# Reshaping a nanobody against a DUF4160 domain-containing protein

The target is a DUF4160 domain-containing protein from a Chloroflexota bacterium: MPEICRIGSVRVVMYFEDHGGPHFHVIDGRRRDKFYLETMEFEYDRLQQRKQREILRWARVREAELHRAWQLVMDHKDPGRIAPLD

The starting nanobody, numbered sequentially along its chain: QVQLVESGGGLVQPGGSLRLSCAASGFTVSKYTMAWFRQAPGKEREGVSWLGVREGYITYVDSVKDRFTISRHNANNTVYLQMNMLKPEDTAIYYCAAIDPRKNYRDEGEYDYWGQGTQVTVSS

Predicted complex (target, then binder):
């Protein structure tokens, strides 16, 4: 699965799925969630609140890059990597 | 009841312009991914333009890029498609559609609401 960014301990992963709108996955130890680009919301709110706020800040700054990455994944292409903040 | 009503279609010469309107009732257009599709005679319906919930996120199919502009006016709950430099290949019934932003907008079968369509004919 292509990791597109690491934000602290959180791995941000984006891969092809034949359902669901623009989103990425986050993995932090045993905690896993989805983040929807169109609503800027987590599906389950499973990560610590502090980490969720950090990812939200990043997603807002990288929104255009994230949408391009999702379109690449949906075309079965490598989404590449997206820079963290700082 | 949810309703999408398209208007603004008509007959235009090649190189001309039209502006389509999609008035929505029963839901708020700013909370859905809004899209225009078109279906030419004898062809499958195809996506044309998509306007996401997030401001500034807009997609066009390559054949209309730089000629068509999708926009939204929240105060009147209406989506527009400005079509410039029209070609005979743009002749089709144009449909407005809405999809929950957590669904895959590239999947025509996932759309929640559809308008009745408006005919655009580009002919010399």
């Amino acid at each position: 699965m292509p990791e597109i960014c690491r934000i602290g301990s959180v791995r941000v992963v984006m891969y092809f799925e034949d359902h669901g709108g623009p989103h990425f996955h986050v993995i932090d130890g045993r905690r896993r969630d989805k983040f929807y680009l169109e609503t800027m919301e987590f599906e389950y709110d499973r990560l610590q609140q502090r980490k969720q706020r950090e990812i939200l800040r990043w997603a807002r700054v990288r929104e255009a890059e994230l949408h391009r990455a999702w379109q690449l994944v949906m075309d079965h292409k490598d989404p590449g990597r997206i820079a963290p903040l700082d | 009841q949810v309703q999408l009503v398209e208007s603004g279609g008509g007959l235009v010469q090649p190189g001309g312009s039209l502006r389509l309107s999609c008035a929505a009732s029963g839901f708020t257009v700013s909370k859905y991914t809004m899209a225009w599709f078109r279906q030419a005679p004898g062809k499958e319906r195809e996506g044309v333009s998509w306007l996401g919930v997030r401001e500034g996120y807009i997609t066009y199919v390559d054949s209309v890029k730089d000629r068509f502009t999708i926009s939204r006016h929240n105060a009147n709950n209406t989506v527009y498609l400005q079509m410039n430099m029209l070609k005979p290949e743009d002749t089709a019934i144009y449909y407005c559609a809405a999809i929950d932003p957590r669904k895959n907008y590239r999947d025509e079968g996932e759309y929640d609401y559809w308008g009745q369509g408006t005919q655009v004919t580009v002919s010399s």

All structures and outcomes here are computed predictions of the binding interface, not measurements.

## CDR1 and CDR2

If we mutate the binder's Thr33 to Val and Tyr57 to Phe, does it hold the target any differently?

Prediction: Yes, it holds on better, and this variant becomes the working design. In CDR1, Thr33 only grazes the target's Glu38, whereas Val33 packs against it. In CDR2, Phe57 rests on the target's His67 just as tyrosine does. Each mutation removes a hydroxyl, which may make the side chain easier to bury, but neither can be credited alone.

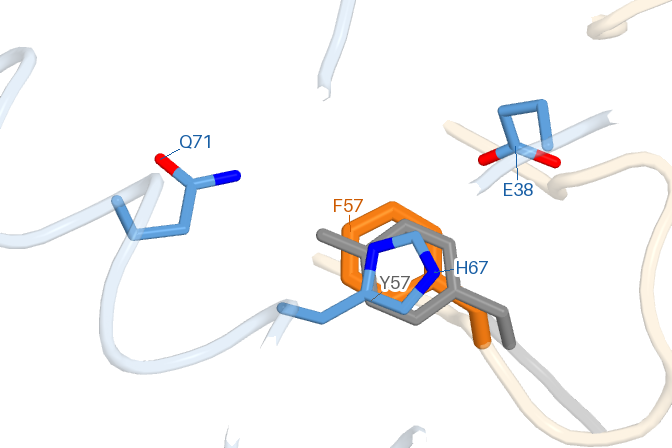
Tyr57 to Phe, with the old side chain in gray, the new one in orange, and the target's Glu38, His67 and Gln71 in blue. Each close-up shows one of several predicted models, with close polar atoms joined by dashes; only those that persist from model to model count as bonds in the text.

## Along CDR3

I only have budget for variants that improve binding. Does the binder mutation Tyr105 to Leu qualify?

Prediction: It doesn't; binding falls sharply. Tyr105 lies against the target's Pro22 and Trp70 and hydrogen bonds to its Gln71. With leucine, the binder cannot be placed reliably, possibly because both the flat ring and the hydroxyl are gone.

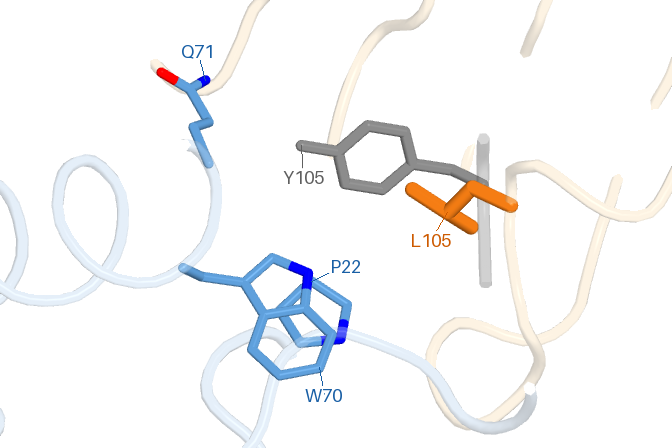
Tyr105 to Leu beside the target's Pro22, Trp70 and Gln71.

Does mutating the binder's Pro101 to His leave binding unchanged?

Prediction: No, binding goes down, so proline stays. Histidine keeps proline's contacts with the target's Glu38 and Thr39 and adds Tyr36, but the binder's neighboring Arg102 loses its salt bridge to the target's Glu41. The extra packing may not repay the loss of that charge pair or of proline's rigidity.

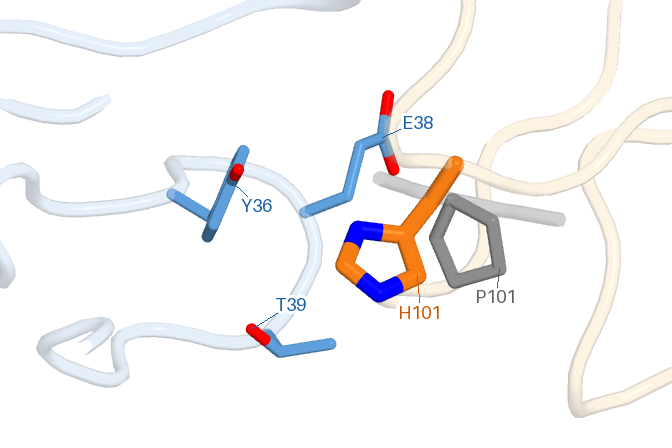
Pro101 to His beside the target's Tyr36, Glu38 and Thr39.

Would you keep or drop a variant that changes the binder's Arg106 to Ile?

Prediction: Drop it; binding suffers badly. Arg106 packs against the target's Trp70 and Met74, hydrogen bonds to Gln71 and forms a salt bridge with Asp75. The variant has no dependable bound position, plausibly because short, uncharged isoleucine cannot replace those polar links.

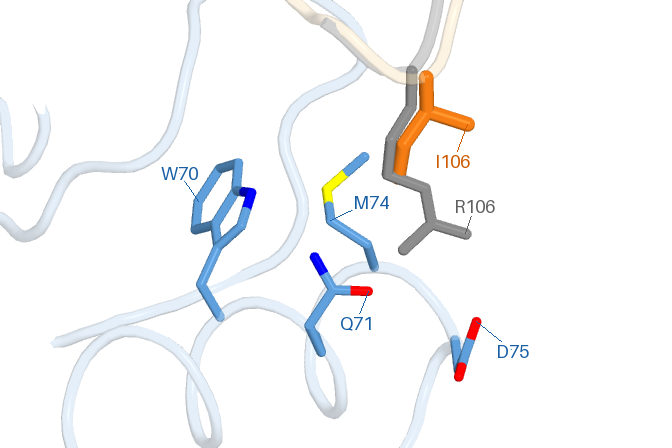
Arg106 to Ile beside the target's Trp70, Gln71, Met74 and Asp75.

## CDR2 near the target's Glu38 and Glu63

What is the verdict on Val53 to Leu in the binder: tighter, looser or the same?

Prediction: Tighter, and Leu53 joins the working design. Either residue hydrogen bonds to the target's Glu38 through its backbone. The new contact appears elsewhere, between the binder's Phe57 and the target's Glu63, so leucine may help indirectly by adjusting how CDR2 sits.

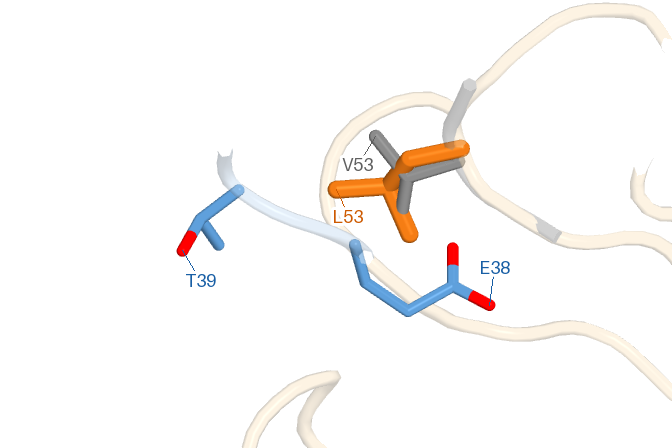
Val53 to Leu near the target's Glu38 and Thr39.

What does changing the binder's Gly56 to Leu do to the strength of the complex?

Prediction: It weakens it, so glycine stays. Gly56 has no consistent contact, while leucine reaches the target's Glu63 and His67, and the binder's Leu53 gains packing against Glu38. However, the binder's Arg54 stops packing against the target's Glu38 and Met40, and its Phe57 leaves Glu63. The added bulk seems to displace useful neighbors.

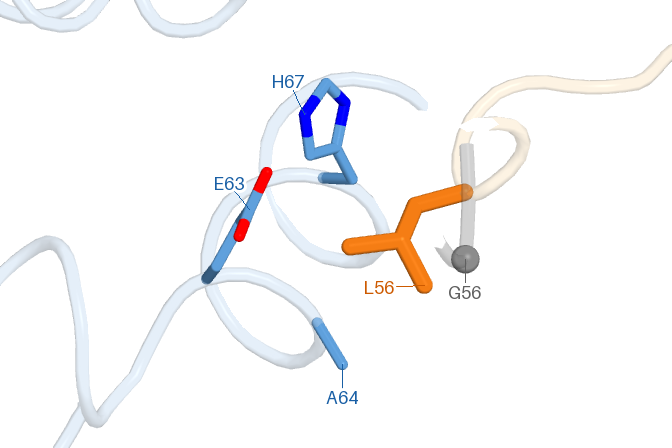
Gly56 to Leu near the target's Glu63, Ala64 and His67.

## CDR3 and its surroundings

If we swap in Asn104 to Tyr together with Tyr105 to Pro, does the binder grip any differently?

Prediction: Yes, it loses much of its hold, and neither mutation is kept. Both original residues lean on the target's Trp70, and Tyr105 also meets its Pro22 and hydrogen bonds to His67 and Gln71. No reliable complex emerges for the variant. Losing the ring at 105 is a plausible cause, but the two effects cannot be separated.

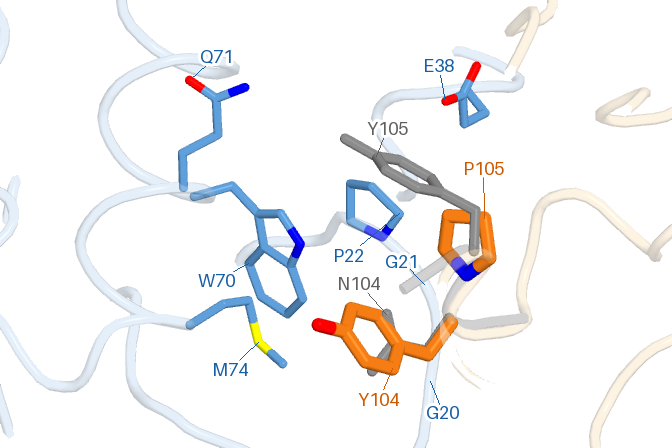
Asn104 to Tyr and Tyr105 to Pro among target residues including Pro22, Trp70 and Gln71.

With a budget only for better binders, does Asn104 to Thr make the cut?

Prediction: It doesn't; binding drops steeply. Asparagine sits against the target's Trp70, whereas threonine turns to its His19 and hydrogen bonds to the Gly20 backbone. The binder's Tyr105 and Arg106 also lose Trp70, and its Val33 loses the target's Glu38. Threonine branches close to the backbone, which may reshape the loop.

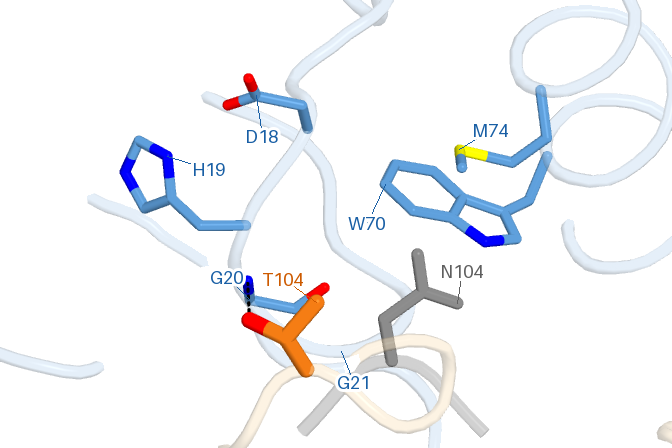
Asn104 to Thr among target residues including His19, Gly20 and Trp70.

Is binding unchanged when the binder carries both Gly56 to Leu and Arg106 to Tyr?

Prediction: No, it goes far down, and the pair is discarded. Leu56 gains contact with the target's Glu63, but Tyr106 merely brushes Gln71 and lacks arginine's salt bridge to Asp75. The binder's Asn104 and Tyr105 come off the target's Trp70, and its Arg54 comes off Glu38. Both mutations may contribute.

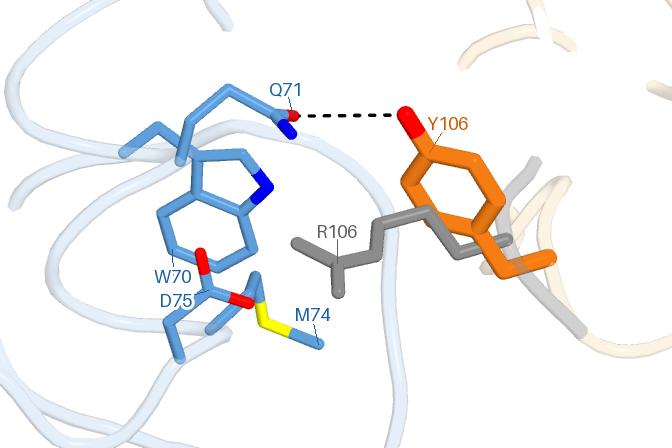
Arg106 to Tyr beside the target's Trp70, Gln71, Met74 and Asp75.

Would you keep or drop a binder with Lys103 to Gly and Arg106 to Lys?

Prediction: Drop it; binding suffers greatly. Lys103 only skims the target's Gly20, Gly21 and Pro22, while Arg106 engages its Trp70, Gln71, Met74 and Asp75. The variant cannot be positioned with confidence. Glycine may loosen the loop and lysine may imitate arginine poorly, but this pair cannot show which matters.

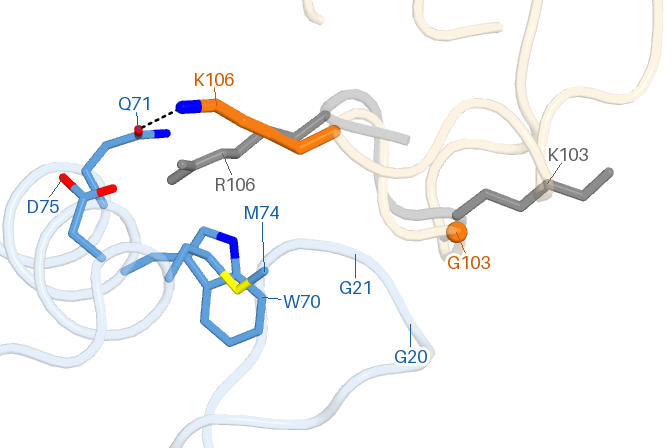
Lys103 to Gly and Arg106 to Lys with target residues including Gly20, Gly21, Trp70 and Asp75.

Give a verdict on the binder mutation Gly109 to Ala: tighter, looser or the same?

Prediction: Tighter, and Ala109 enters the working design. Neither residue makes a lasting contact with the target, so contacts do not explain the gain. Alanine allows fewer backbone shapes than glycine and might steady CDR3.

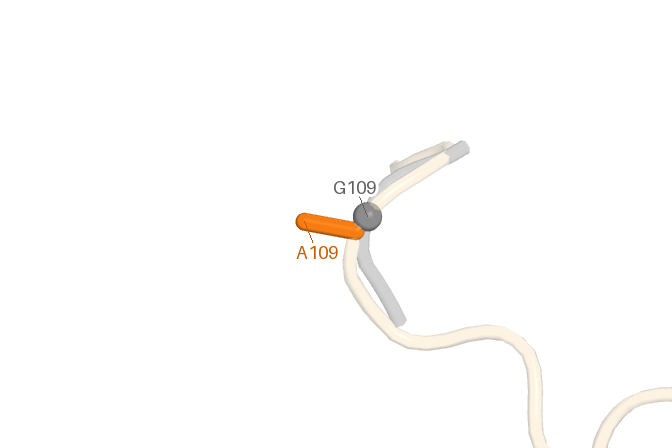
Gly109 to Ala, with no target residue near enough to be drawn.

How does changing the binder's Tyr105 to Arg affect the strength of the complex?

Prediction: It weakens it severely, so tyrosine stays. Tyrosine packs against the target's Pro22 and Trp70 while hydrogen bonding to His67 and Gln71; arginine yields no trustworthy bound arrangement. Length and hydrogen bond donors are apparently no substitute for an uncharged aromatic side chain here.

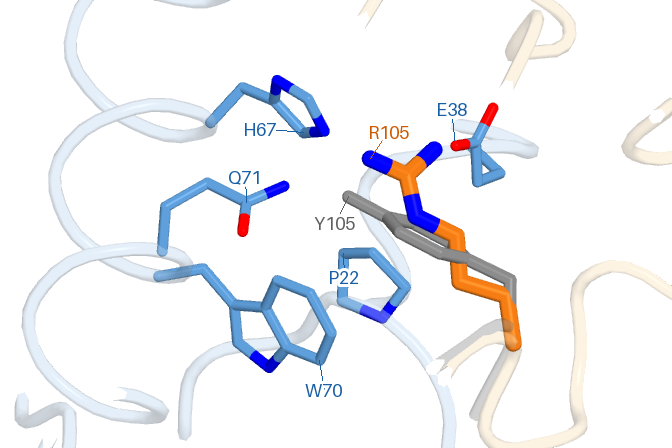
Tyr105 to Arg, laid onto the earlier design's pose, with the target's Pro22, Glu38, His67, Trp70 and Gln71.

## CDR2 and CDR3 across the target's helical face

With Ala109 now in place, does Gly56 to Leu change the binder's hold?

Prediction: Yes, it holds far less well, and the mutation is not kept. Unlike glycine, leucine touches the target's Glu63 and His67, and the binder's Leu53 gains packing against Glu38. But the binder's Phe57 loses the target's Leu37 and Glu63, and its Asn104 trades Trp70 for Asp18 and His19. The disturbance appears to spread from CDR2 to CDR3.

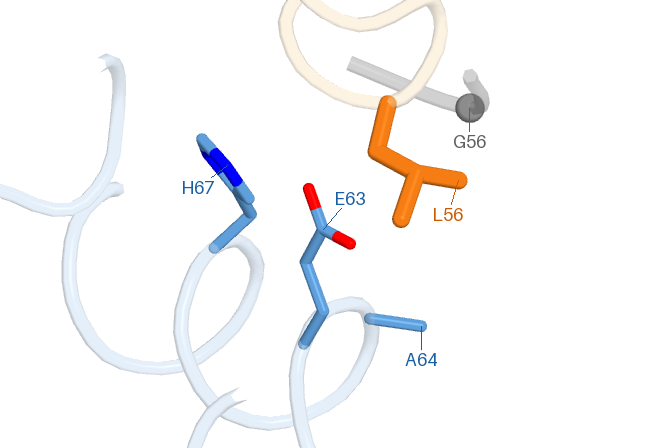
Gly56 to Leu beside the target's Glu63, Ala64 and His67.

If I can only pay for improved binding, does the binder's Arg106 to Lys qualify on its own?

Prediction: It doesn't; binding goes down a long way. Lysine keeps the positive charge but has only glancing contact with arginine's target partners, Trp70, Gln71, Met74 and Asp75. The binder's Asn104 also loses Trp70, and its Tyr105 loses the hydrogen bond to His67. Arginine's reach and broad, flat guanidinium group probably matter beyond charge alone.

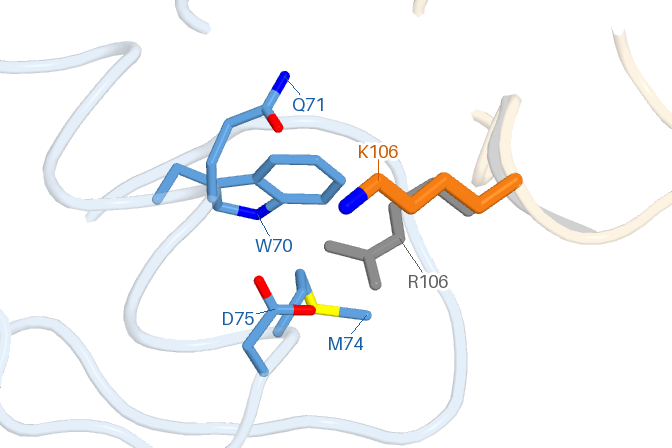
Arg106 to Lys beside the target's Trp70, Gln71, Met74 and Asp75.

Does the single binder mutation Arg106 to Tyr leave binding as it is?

Prediction: No, binding falls heavily, so arginine stays. Tyrosine retains a hydrogen bond to the target's Gln71 but gives up the Asp75 salt bridge and the packing with Trp70 and Met74. The binder's Asn104 shifts from the target's Trp70 to Gly20, and its Tyr105 loses Trp70 and His67. Holding Gln71 seems insufficient to seat the loop.

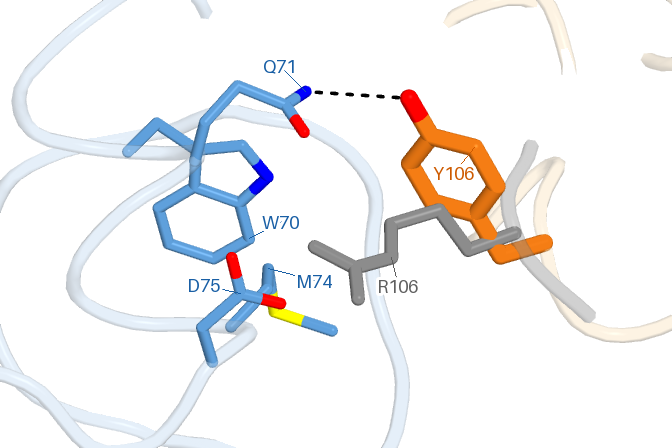
Arg106 to Tyr near the target's Trp70, Gln71, Met74 and Asp75.

Should a binder with Tyr105 to Asn be kept or dropped?

Prediction: Dropped; binding is far poorer. Tyrosine spans the target's Pro22, His67, Trp70 and Gln71, while asparagine finds no stable partner. The binder's Asn104 and Arg106 lose Trp70 too, suggesting that the ring helps position its neighbors.

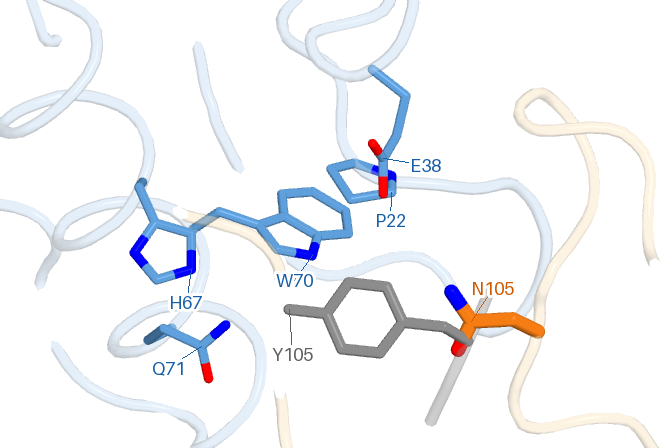
Tyr105 to Asn with the target's Pro22, Glu38, His67, Trp70 and Gln71.

Is a binder with Glu55 to Pro and Gly56 to Leu tighter, looser or the same?

Prediction: Much looser, and neither mutation is adopted. Proline loses Glu55's faint contact with the target's Glu63. Leu56 packs against the target's Glu63 and Ala64, and its backbone hydrogen bonds to His67. Elsewhere the binder's Phe57 trades Glu63 for Pro22, its Asn104 trades Trp70 for Asp18, and its Val33 loses Glu38. Leu56 is already very costly alone, so proline's share is unclear.

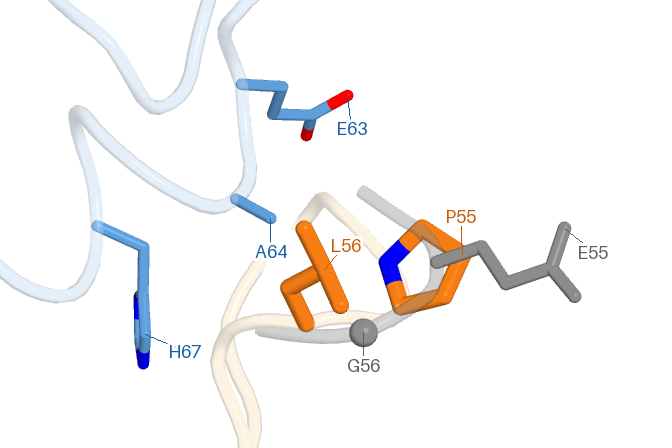
Glu55 to Pro and Gly56 to Leu near the target's Glu63, Ala64 and His67.

What do the binder mutations Gly56 to Leu and Asp107 to Asn do to the complex?

Prediction: They weaken it greatly and are set aside. Position 107 has no regular target contact before or after. Leu56 meets the target's Glu63, Ala64 and His67, while the binder's Leu53 gains packing with Glu38 and its Asn104 reaches Asp18 and His19. Yet the binder's Val33 and Arg54 lose Glu38, and its Phe57 loses Leu37. Leu56 alone could account for the decline.

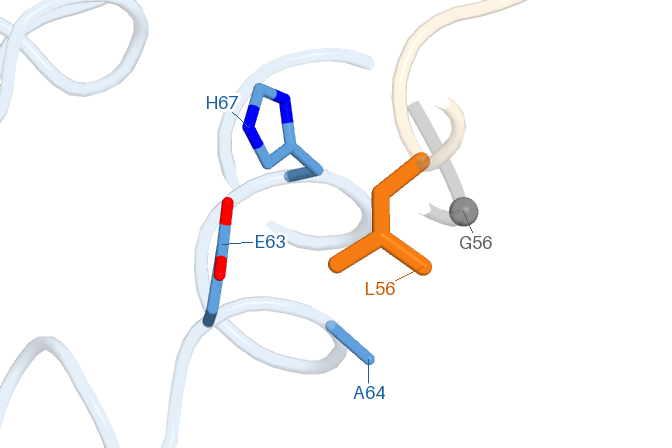
Gly56 to Leu with the target's Glu63, Ala64 and His67.

If we swap in Arg102 to Gly and Asn104 to Thr, does the binder hold on any differently?

Prediction: Yes, its hold is far weaker, and the working design stands. Arg102 packs against the target's Tyr36, forms a salt bridge with Glu41 and shares a backbone hydrogen bond with Gly21, while Asn104 rests on Trp70. The variant finds no convincing placement. Thr104 is very damaging by itself, so the cost of removing Arg102 remains unknown.

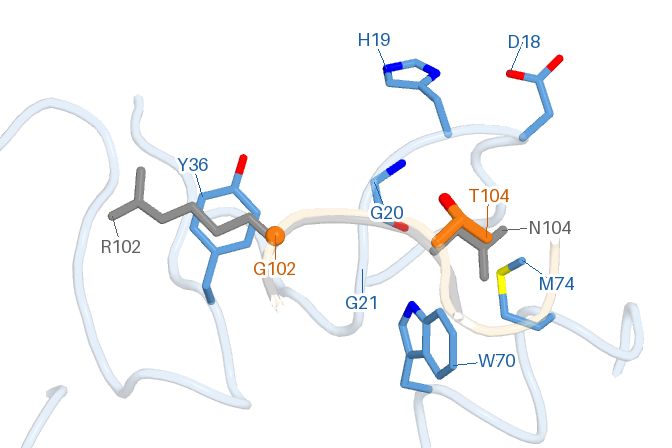
Arg102 to Gly and Asn104 to Thr, laid onto the earlier design's pose, with target residues including Gly21, Tyr36 and Trp70.

## The whole interface

The best design carries Thr33 to Val, Val53 to Leu, Tyr57 to Phe and Gly109 to Ala. It is predicted to bind far better than the starting nanobody, with moderate confidence in the modelled interface.

Its sequence: QVQLVESGGGLVQPGGSLRLSCAASGFTVSKYVMAWFRQAPGKEREGVSWLGLREGFITYVDSVKDRFTISRHNANNTVYLQMNMLKPEDTAIYYCAAIDPRKNYRDEAEYDYWGQGTQVTVSS

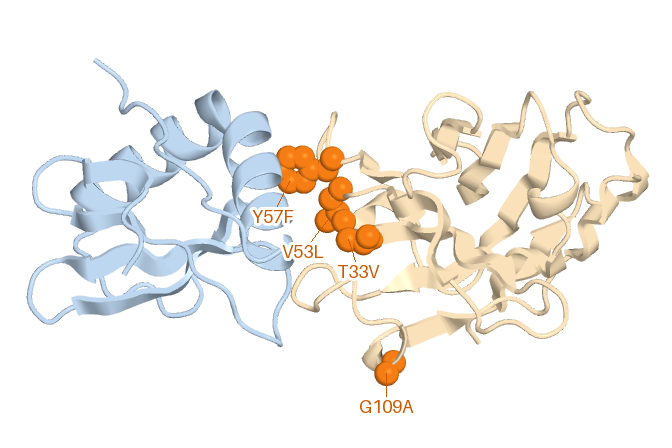
The final complex, with the target in pale blue, the binder in pale orange and the side chains that differ from the start as orange spheres.

The predictions favor a binder whose CDR3 gathers around the target's Trp70. That means asparagine over threonine at 104, tyrosine's ring and hydroxyl at 105, and arginine at 106 to pack along the target's helix and reach its Asp75. Every replacement tried at these positions is predicted to cost heavily, even lysine for arginine. Proline is preferred to histidine at 101, and the binder's Arg102 supplies a salt bridge to the target's Glu41, though its value is not tested alone.

Near the target's Glu38, Glu63 and His67, the predictions favor modest nonpolar changes in the binder: Val33 with Phe57, and Leu53, while Arg54 keeps its salt bridge to Glu63. They also favor alanine over glycine at 109, away from direct contact. They argue against leucine in place of Gly56 and, more broadly, against gaining new contacts at the expense of those that neighboring residues already make.